A nanobody series against an actinomycete Gene product 88 domain-containing protein

The nanobody covered a mixed surface of helices, strands and loops on its target, a Gene product 88 domain-containing protein from Actinomycetes. Leucines, prolines and tryptophans lay there among acidic and basic side chains. All structures and binding changes described here were computed by prediction, and none was measured.

Target sequence: MTDTKSGTRRWLLTQNRQLRQEGIFNWPLPAFAGRLEDGRTYNTCPEAGACARLCYARTGTYRFRNVLDAHERNLKMILDTLDEWEQQMSEELRHKRYQGKWIRLHDSGDFFSNDYLAAWLRIMRSAPDGVRFYCYTKAVSRFRQLVEPDPPKNFLWCYSLGGTEDHMLDLESERHAEVFHNVEALEAAGYSDQTESDLLAVLGPERVGIPANPIKHLLKRQGLETFGSLQRKMDAEREARKQRATKKAEAFPVPTPPG

Starting binder sequence: QVQLVESGGGLVQPGGSLRLSCAASGFTDETLLETWVRQAPGKGPEWIATILEDGDIYYDDSTKGRFTISRDNAKNTLYLQMTSLKPEDTALYYCAKFVWRRDPGGYRRKSYRGPGTQVTVSS

Predicted complex (target, then binder):
């Protein structure tokens, strides 16, 4: 018996009302790109592509300074004291409150570095039985390198379209999420509506449909497109630019010097 | 050859019961999870229930309490026990299986689904 006092304990993981009913805890990071108070810039989703133009996660309550400050404090723990944070998170997950529960990584941002993802993988492998993890990610190459060779058995993930690495996915066989302008569109495309349960990301049908949040100016910019279709358009435009530059270079070659 | 084959569907009156089976054969990869999904004409796929490799079970709220997922490892068969059936339960029901497939570069998640079995609930 010891001096443990539960009334003053500070938890790293948080829980909102929507997720509490499903037994889900969250590790919040700031959304996408920003600047810390110490002047450093960050990008918690470096593989963001078309979705960066339509960053719904940076609207609403995420614009409040108090919320952003809390998320940026979490990010600073990762950037400045990764090993200490890893130890603290591993120890916290041994608490009985997490038994039979899921940890969502992340409601915004992504596994933005190899060291950060590797730390989470060590945490997952050491977690007690009954603690599970899930995520959405656009970091296809990082997952191919660090996760898929030896995935933790308690970690499930869903690839999220709208990133610069979408072309690496086999959409016929890999679980993925697509953001549609409404539910009717996602159903017409054969996707299941994720809004009924957050765990549908990893427990239900492999084609996960997400209806866009009703944020008026972002809906106008997205129009009838999906995040994946916008990304494919951006990729096609970039490839067309390369082809025009190649044809220009071939038309005006640098002369070969005489022997 | 991997195969999933559903059976046990058919025509049933409202309030009735059915037990669906999904027989798996040819799978050598480690199972991650197994799930039941249904799809009515003109609608998207609707998740029903999932059982994980370690036996933990999750249900969608719409059928919770009426439908029960179970598994018989000795027979490599997944079941869905349905009770108190309603006309809105009319759909094609199929099972899906996620596995860890070992490729030269590591493990890949692969999914397979069966062709489904039709359930029709009508007077």
């Amino acid at each position: 018996m010891t001096d443990t006092k539960s009334g003053t304990r500070r938890w790293l993981l948080t829980q909102n009302r929507q997720l509490r009913q499903e037994g889900i805890f969250n590790w919040p990071l700031p959304a996408f790109a920003g600047r810390l108070e110490d002047g450093r810039t960050y990008n918690t989703c470096p593989e963001a592509g078309a979705c960066a133009r339509l960053c719904y996660a940076r609207t609403g309550t995420y614009r409040f300074r108090n919320v952003l400050d809390a998320h940026e404090r979490n990010l600073k723990m990762i950037l400045d004291t990764l090993d200490e944070w890893e130890q603290q998170m591993s120890e916290e997950l041994r608490h009985k409150r997490y038994q039979g529960k899921w940890i969502r990584l992340h409601d915004s941002g992504d596994f933005f570095s190899n060291d950060y993802l590797a730390a989470w993988l060590r945490i997952m492998r050491s977690a007690p039985d009954g603690v599970r993890f899930y995520c959405y990610t656009k970091a296809v190459s990082r997952f191919r390198q660090l996760v898929e060779p030896d995935p933790p058995k308690n970690f499930l993930w869903c690839y999220s379209l709208g990133g610069t690495e979408d072309h690496m996915l086999d959409l016929e066989s890999e679980r993925h999420a697509e953001v549609f302008h409404n539910v009717e569109a996602l159903e017409a495309a054969g996707y299941s509506d994720q809004t009924e349960s957050d765990l549908l990301a990893v427990l239900g049908p492999e084609r996960v449909g997400i209806p866009a949040n009703p944020i008026k100016h972002l809906l106008k910019r997205q129009g009838l497109e999906t995040f994946g279709s916008l990304q494919r358009k951006m990729d096609a435009e970039r490839e067309a630019r390369k082809q025009r530059a190649t044809k220009k270079a071939e038309a005006f070659p640098v002369p070969t010097p005489p022997g | 050859q991997v195969q999933l084959v559903e059976s046990g569907g058919g025509l049933v009156q409202p309030g009735g019961s059915l037990r669906l089976s999904c027989a798996a054969s040819g799978f050598t990869d480690e199972t991650l999870l197994e799930t039941w999904v249904r799809q009515a004409p003109g609608k998207g796929p609707e998740w029903i229930a999932t059982i994980l490799e370690d036996g933990d079970i999750y249900y969608d709220d719409s059928t919770k309490g009426r439908f029960t997922i179970s598994r018989d490892n000795a027979k490599n068969t997944l079941y869905l026990q349905m009770t108190s059936l309603k006309p809105e339960d009319t759909a094609l029901y199929y099972c899906a299986k996620f596995v860890w497939r070992r490729d030269p570069g590591g493990y890949r998640r692969k999914s397979y689904r069966g062709p489904g079995t039709q359930v029709t609930v009508s007077s």

In the starting model, the binder's framework lay against target residues 190 to 192 and 200 to 205. CDR1 reached target Lys153, Leu156 and Leu203, CDR2 met Trp102, Arg132 and Leu203, and CDR3 ran past Glu148, Pro151 and Trp157. Each candidate was built on the current lead, initially this design, and compared with it. All swaps were in the binder.

Candidate 1 was Tyr58Met in CDR2. The tyrosine had hydrogen-bonded to target Trp102 and rested against Trp102, Leu199 and Leu203. The predicted binding verdict was strongly unfavorable. No reliable binding pose emerged, perhaps because a flexible methionine supplied neither the flat ring nor the hydroxyl.

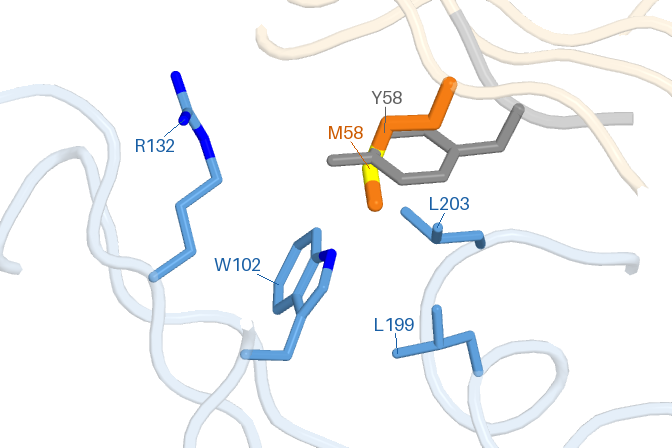
Tyr58Met near target Trp102, Arg132, Leu199 and Leu203, with the old side chain gray, the new one orange and target residues blue. These views use one predicted model apiece and draw its polar contacts as dashes; a bond that most other predictions lack is treated as absent in the text.

Candidate 2 was Tyr107Ile in CDR3, where tyrosine had lain against target Pro151 and made a backbone-to-backbone hydrogen bond with Glu148. Introduced into the binder, the swap left predicted affinity about the same, and it was not kept. Isoleucine preserved both contacts, suggesting that neither needed a ring. Binder Leu33 lost touch with target Leu203.

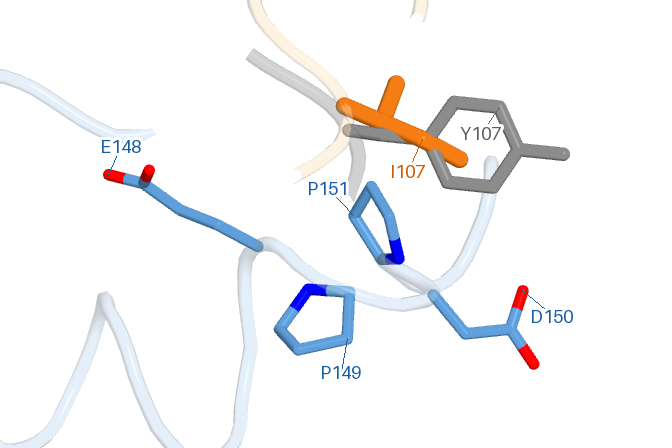
Tyr107Ile beside target Glu148, Pro149, Asp150 and Pro151.

Candidate 3, Tyr107His, replaced the same tyrosine beside target Glu148 and Pro151. The change did not appreciably alter modelled affinity, and the current lead stayed. Histidine retained the old contacts and added hydrogen bonds to the backbone of target Glu148 and Pro149, which may only have repaid the cost of displacing water.

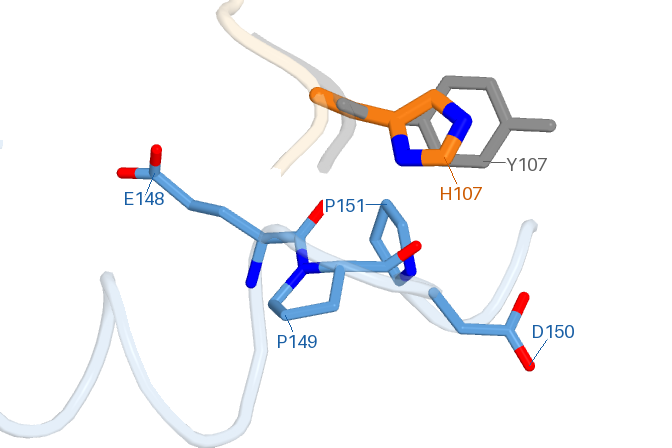
Tyr107His beside target Glu148, Pro149, Asp150 and Pro151.

Candidate 4 was Arg101Lys + Lys110Val in CDR3. The arginine had no persistent target contact, and the lysine only grazed target Ser173. For predicted binding, the pair was beneficial, and this became the current lead. Neither new residue engaged the target steadily. Binder Pro45 gained a backbone hydrogen bond to target Ser192, while binder Arg108 lost its salt bridge to target Glu148. These shifts did not clearly explain the gain, and neither swap could be credited alone.

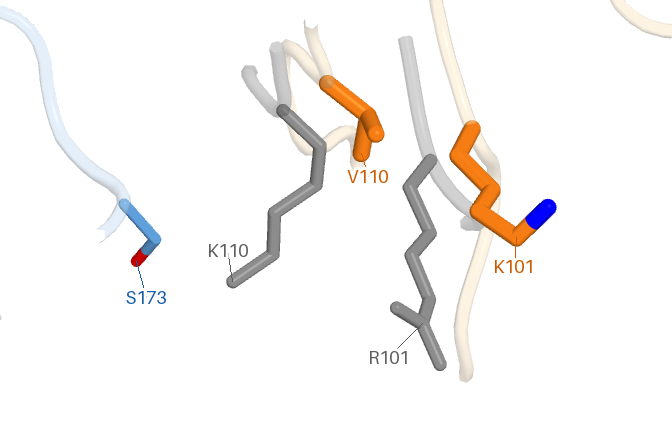
Arg101Lys + Lys110Val, with target Ser173.

Candidate 5 was Arg102Lys, at a CDR3 position with no lasting target contact. The modelled complex was likely no tighter or looser than with the current lead, so arginine stayed. Lysine merely brushed target Pro149, and keeping the same charge at the margin probably changed little.

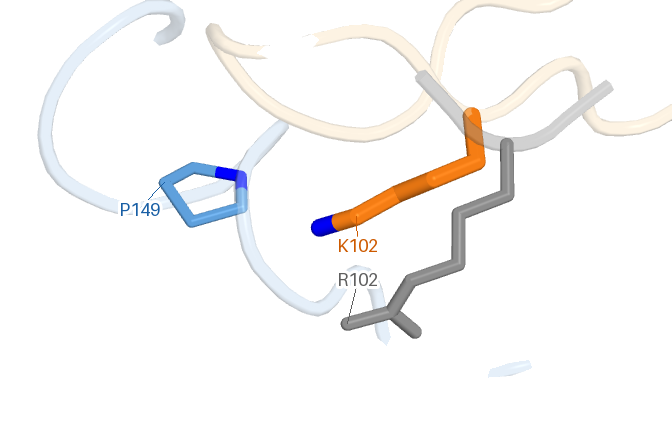
Arg102Lys, with target Pro149.

Candidate 6 was Leu52Phe + Asp54Tyr in CDR2. Both old residues had engaged target Arg132, the leucine by packing and the aspartate through a salt bridge. The computed verdict on binding was strongly unfavorable. Phenylalanine contacted target Trp102, Arg132 and Leu156, and tyrosine traded the salt bridge for a hydrogen bond to target Lys153. Binder Phe98 gained contact with target Arg175, but binder Leu33, Pro45 and Trp47 all lost some packing. Added bulk, the missing charge or both may have unsettled the fit.

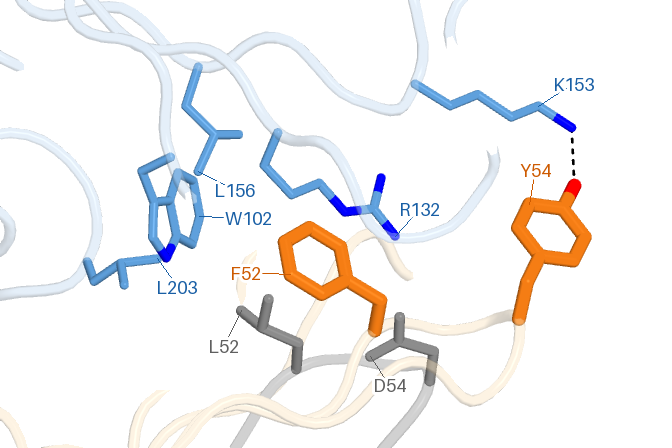
Leu52Phe + Asp54Tyr among target Trp102, Arg132, Lys153, Leu156 and Leu203.

Candidate 7 was Tyr58Ile. In the current lead, this tyrosine hydrogen-bonded to target Trp102 and Arg132 and nestled against Trp102, Leu199 and Leu203. With isoleucine introduced, predicted affinity was severely compromised. The binder could not be placed with confidence. Together with the methionine result, this suggested that hydrophobicity alone was insufficient here.

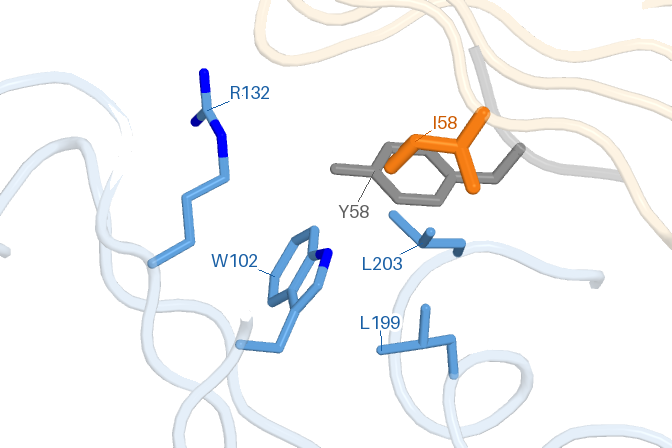
Tyr58Ile near target Trp102, Arg132, Leu199 and Leu203.

Candidate 8, Leu52Tyr, changed only the leucine lying against target Arg132. The swap sharply decreased expected affinity. There was no dependable pose from which to read contacts, but both candidates with a ring at this position had fared badly, consistent with limited room.

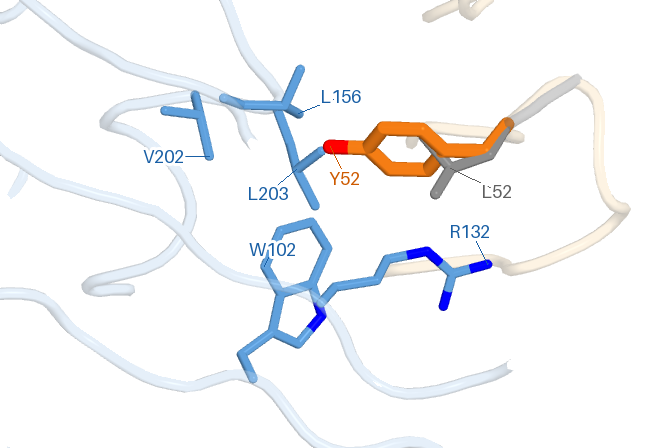
Leu52Tyr laid onto the earlier design's pose, with target Trp102, Arg132, Leu156, Val202 and Leu203.

Candidate 9 was Arg109Gln in CDR3. The arginine had leaned on target Trp157 and hydrogen-bonded to its backbone, while sitting close to the positive charge of target Arg175. As far as predicted binding went, the swap was beneficial, and it joined the current lead. Glutamine kept the hydrogen bond, though not the packing. Binder Phe98 now met target Arg175, and binder Pro45 met target Tyr191. Relief of charge repulsion was the likely reason.

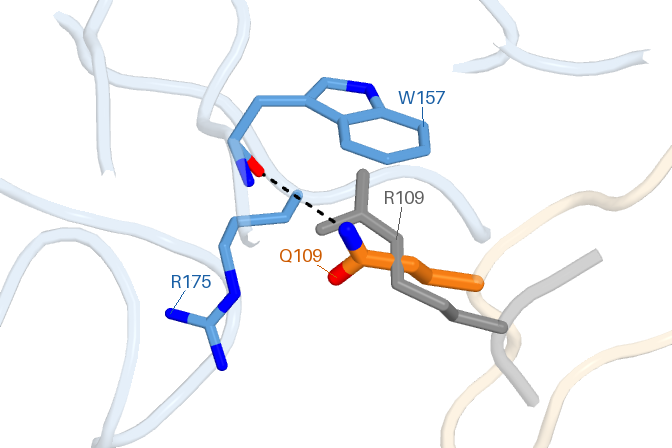
Arg109Gln, with target Trp157 and Arg175.

Candidate 10 was Phe98Leu in CDR3, where the ring had spanned target Arg175, Pro205 and Glu206. The modelled complex was likely looser than with the current lead. Leucine only skimmed target Leu156, and binder Gln109 exchanged its hydrogen bond to target Trp157 for packing. New contacts from binder Thr35 to target Leu203 and binder Pro45 to target Pro205 apparently could not make up for the broad aromatic face.

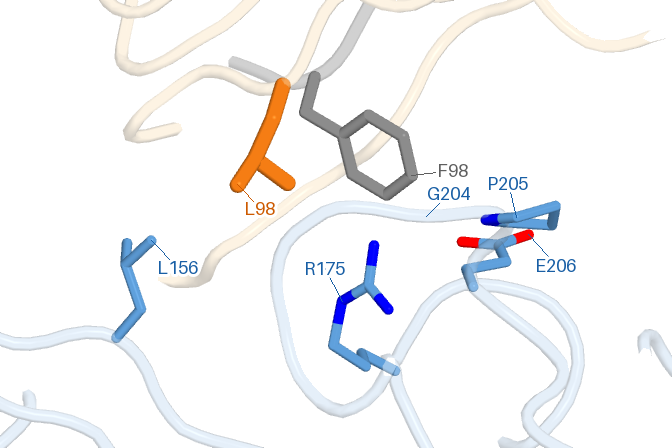
Phe98Leu among target Leu156, Arg175, Gly204, Pro205 and Glu206.

Candidate 11 was Leu33Gly + Asp56Ser. The CDR1 leucine had touched target Leu203, and the CDR2 aspartate had lain against target Arg132 in a salt bridge. The predicted verdict was neutral, and the pair was not carried forward. Glycine made no steady contact, and serine scarcely reached Arg132. Binder Phe98 and Gln109 also lost contacts, but new packing of binder Leu52 against target Leu203 and binder Ser111 against target Glu206 may have compensated.

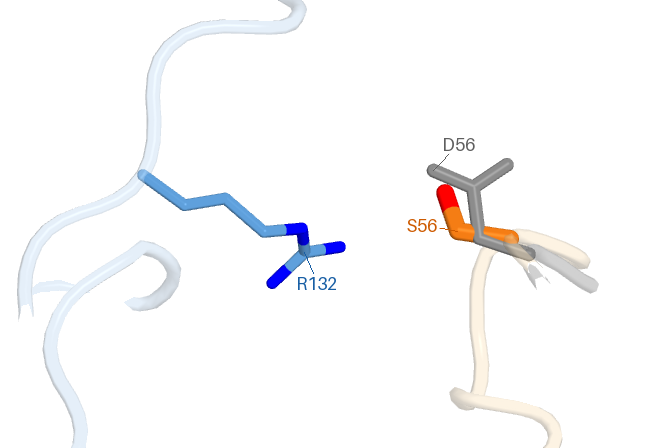
Asp56Ser, with target Arg132.

Candidate 12 was Arg108Asp in CDR3, where arginine had made only glancing contact with target Glu148 and Glu174. Introduced into the binder, it left computed affinity greatly compromised. Aspartate placed a negative charge near target Glu148, and binder Gln109 lost its hydrogen bond to target Trp157. Repulsion probably explained how so lightly engaged a position could cost so much.

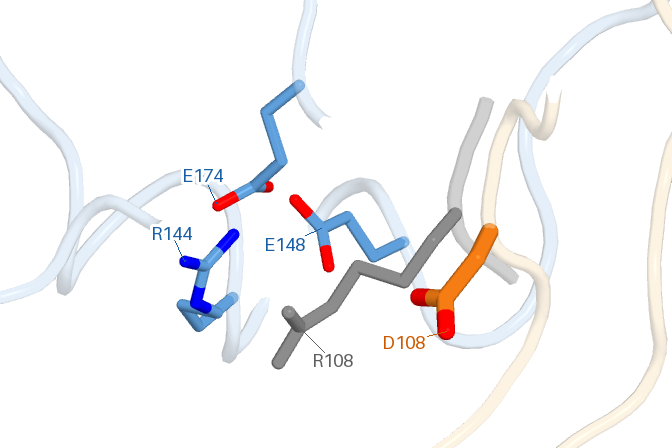
Arg108Asp near target Arg144, Glu148 and Glu174.

Candidate 13 applied Tyr107His to the current lead, whose tyrosine still touched target Pro151 and bonded through its backbone to Glu148. The change decreased predicted affinity. Histidine made the same contacts as in candidate 3, where it had been neutral, so the surrounding sequence seemed to matter. Binder Gln109 lost its hydrogen bond to target Trp157, an incomplete explanation because candidate 11 had tolerated that loss.

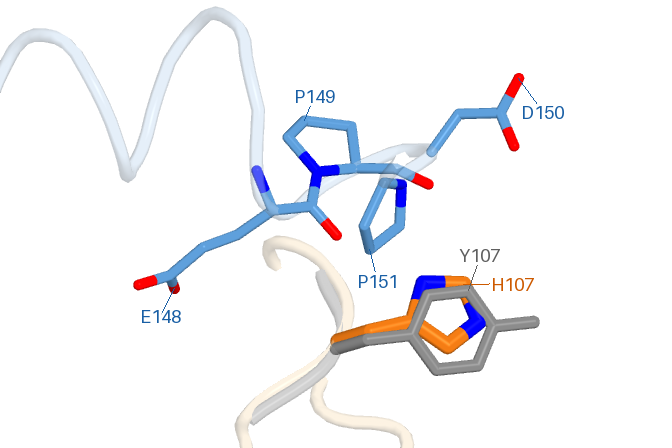
Tyr107His with target Glu148, Pro149, Asp150 and Pro151.

Candidate 14 was Asp103Ile, replacing a CDR3 aspartate with no stable target contact. For modelled binding, the swap was beneficial, and it was kept. Isoleucine only grazed target Glu148, but binder Arg108 settled against target Glu148 and Glu174. Binder Gln109 traded its hydrogen bond to target Trp157 for packing, and binder Ser111 lost its hydrogen bond to target Glu206. Removing a negative charge near an acidic patch may have let the loop sit better.

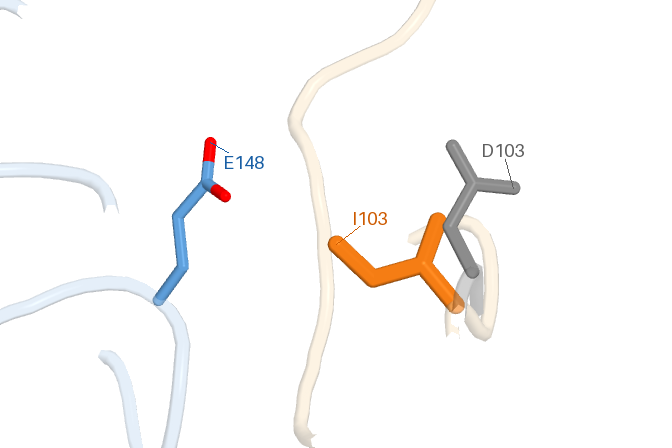
Asp103Ile, with target Glu148.

Candidate 14 was the best design overall. It carried Arg101Lys + Asp103Ile + Arg109Gln + Lys110Val, had a confidently modelled interface and ranked far above the start in predicted binding.

Final binder sequence: QVQLVESGGGLVQPGGSLRLSCAASGFTDETLLETWVRQAPGKGPEWIATILEDGDIYYDDSTKGRFTISRDNAKNTLYLQMTSLKPEDTALYYCAKFVWKRIPGGYRQVSYRGPGTQVTVSS

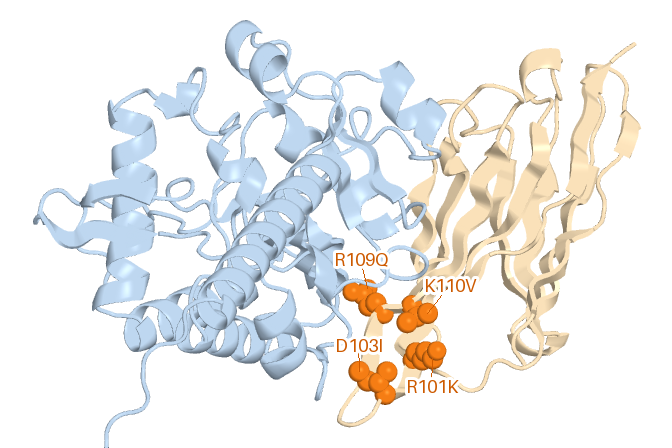
The whole final complex, with the target pale blue, the binder pale orange and side chains that differ from the start as orange spheres.

In CDR2, the predictions favored tyrosine at binder position 58, offering a ring and a hydroxyl beside target Trp102, and leucine at 52 against target Arg132. Binder Asp54 kept its salt bridge to that arginine but was never tested alone, while binder Leu33 and Asp56 could be trimmed together. The framework contacts of binder Val37, Pro45 and Trp47 went untested.

In CDR3, the predictions favored phenylalanine at 98, neutral glutamine at 109 near target Arg175, and isoleucine at 103 and arginine at 108 beside target Glu148. Binder Lys101 and Val110 were supported only as a pair, and nothing tried at 107 improved on tyrosine. The choices to avoid for predicted binding were aliphatic replacements at 58 or 98, bulky rings at 52, positive charge at 109 and acidic side chains near target Glu148.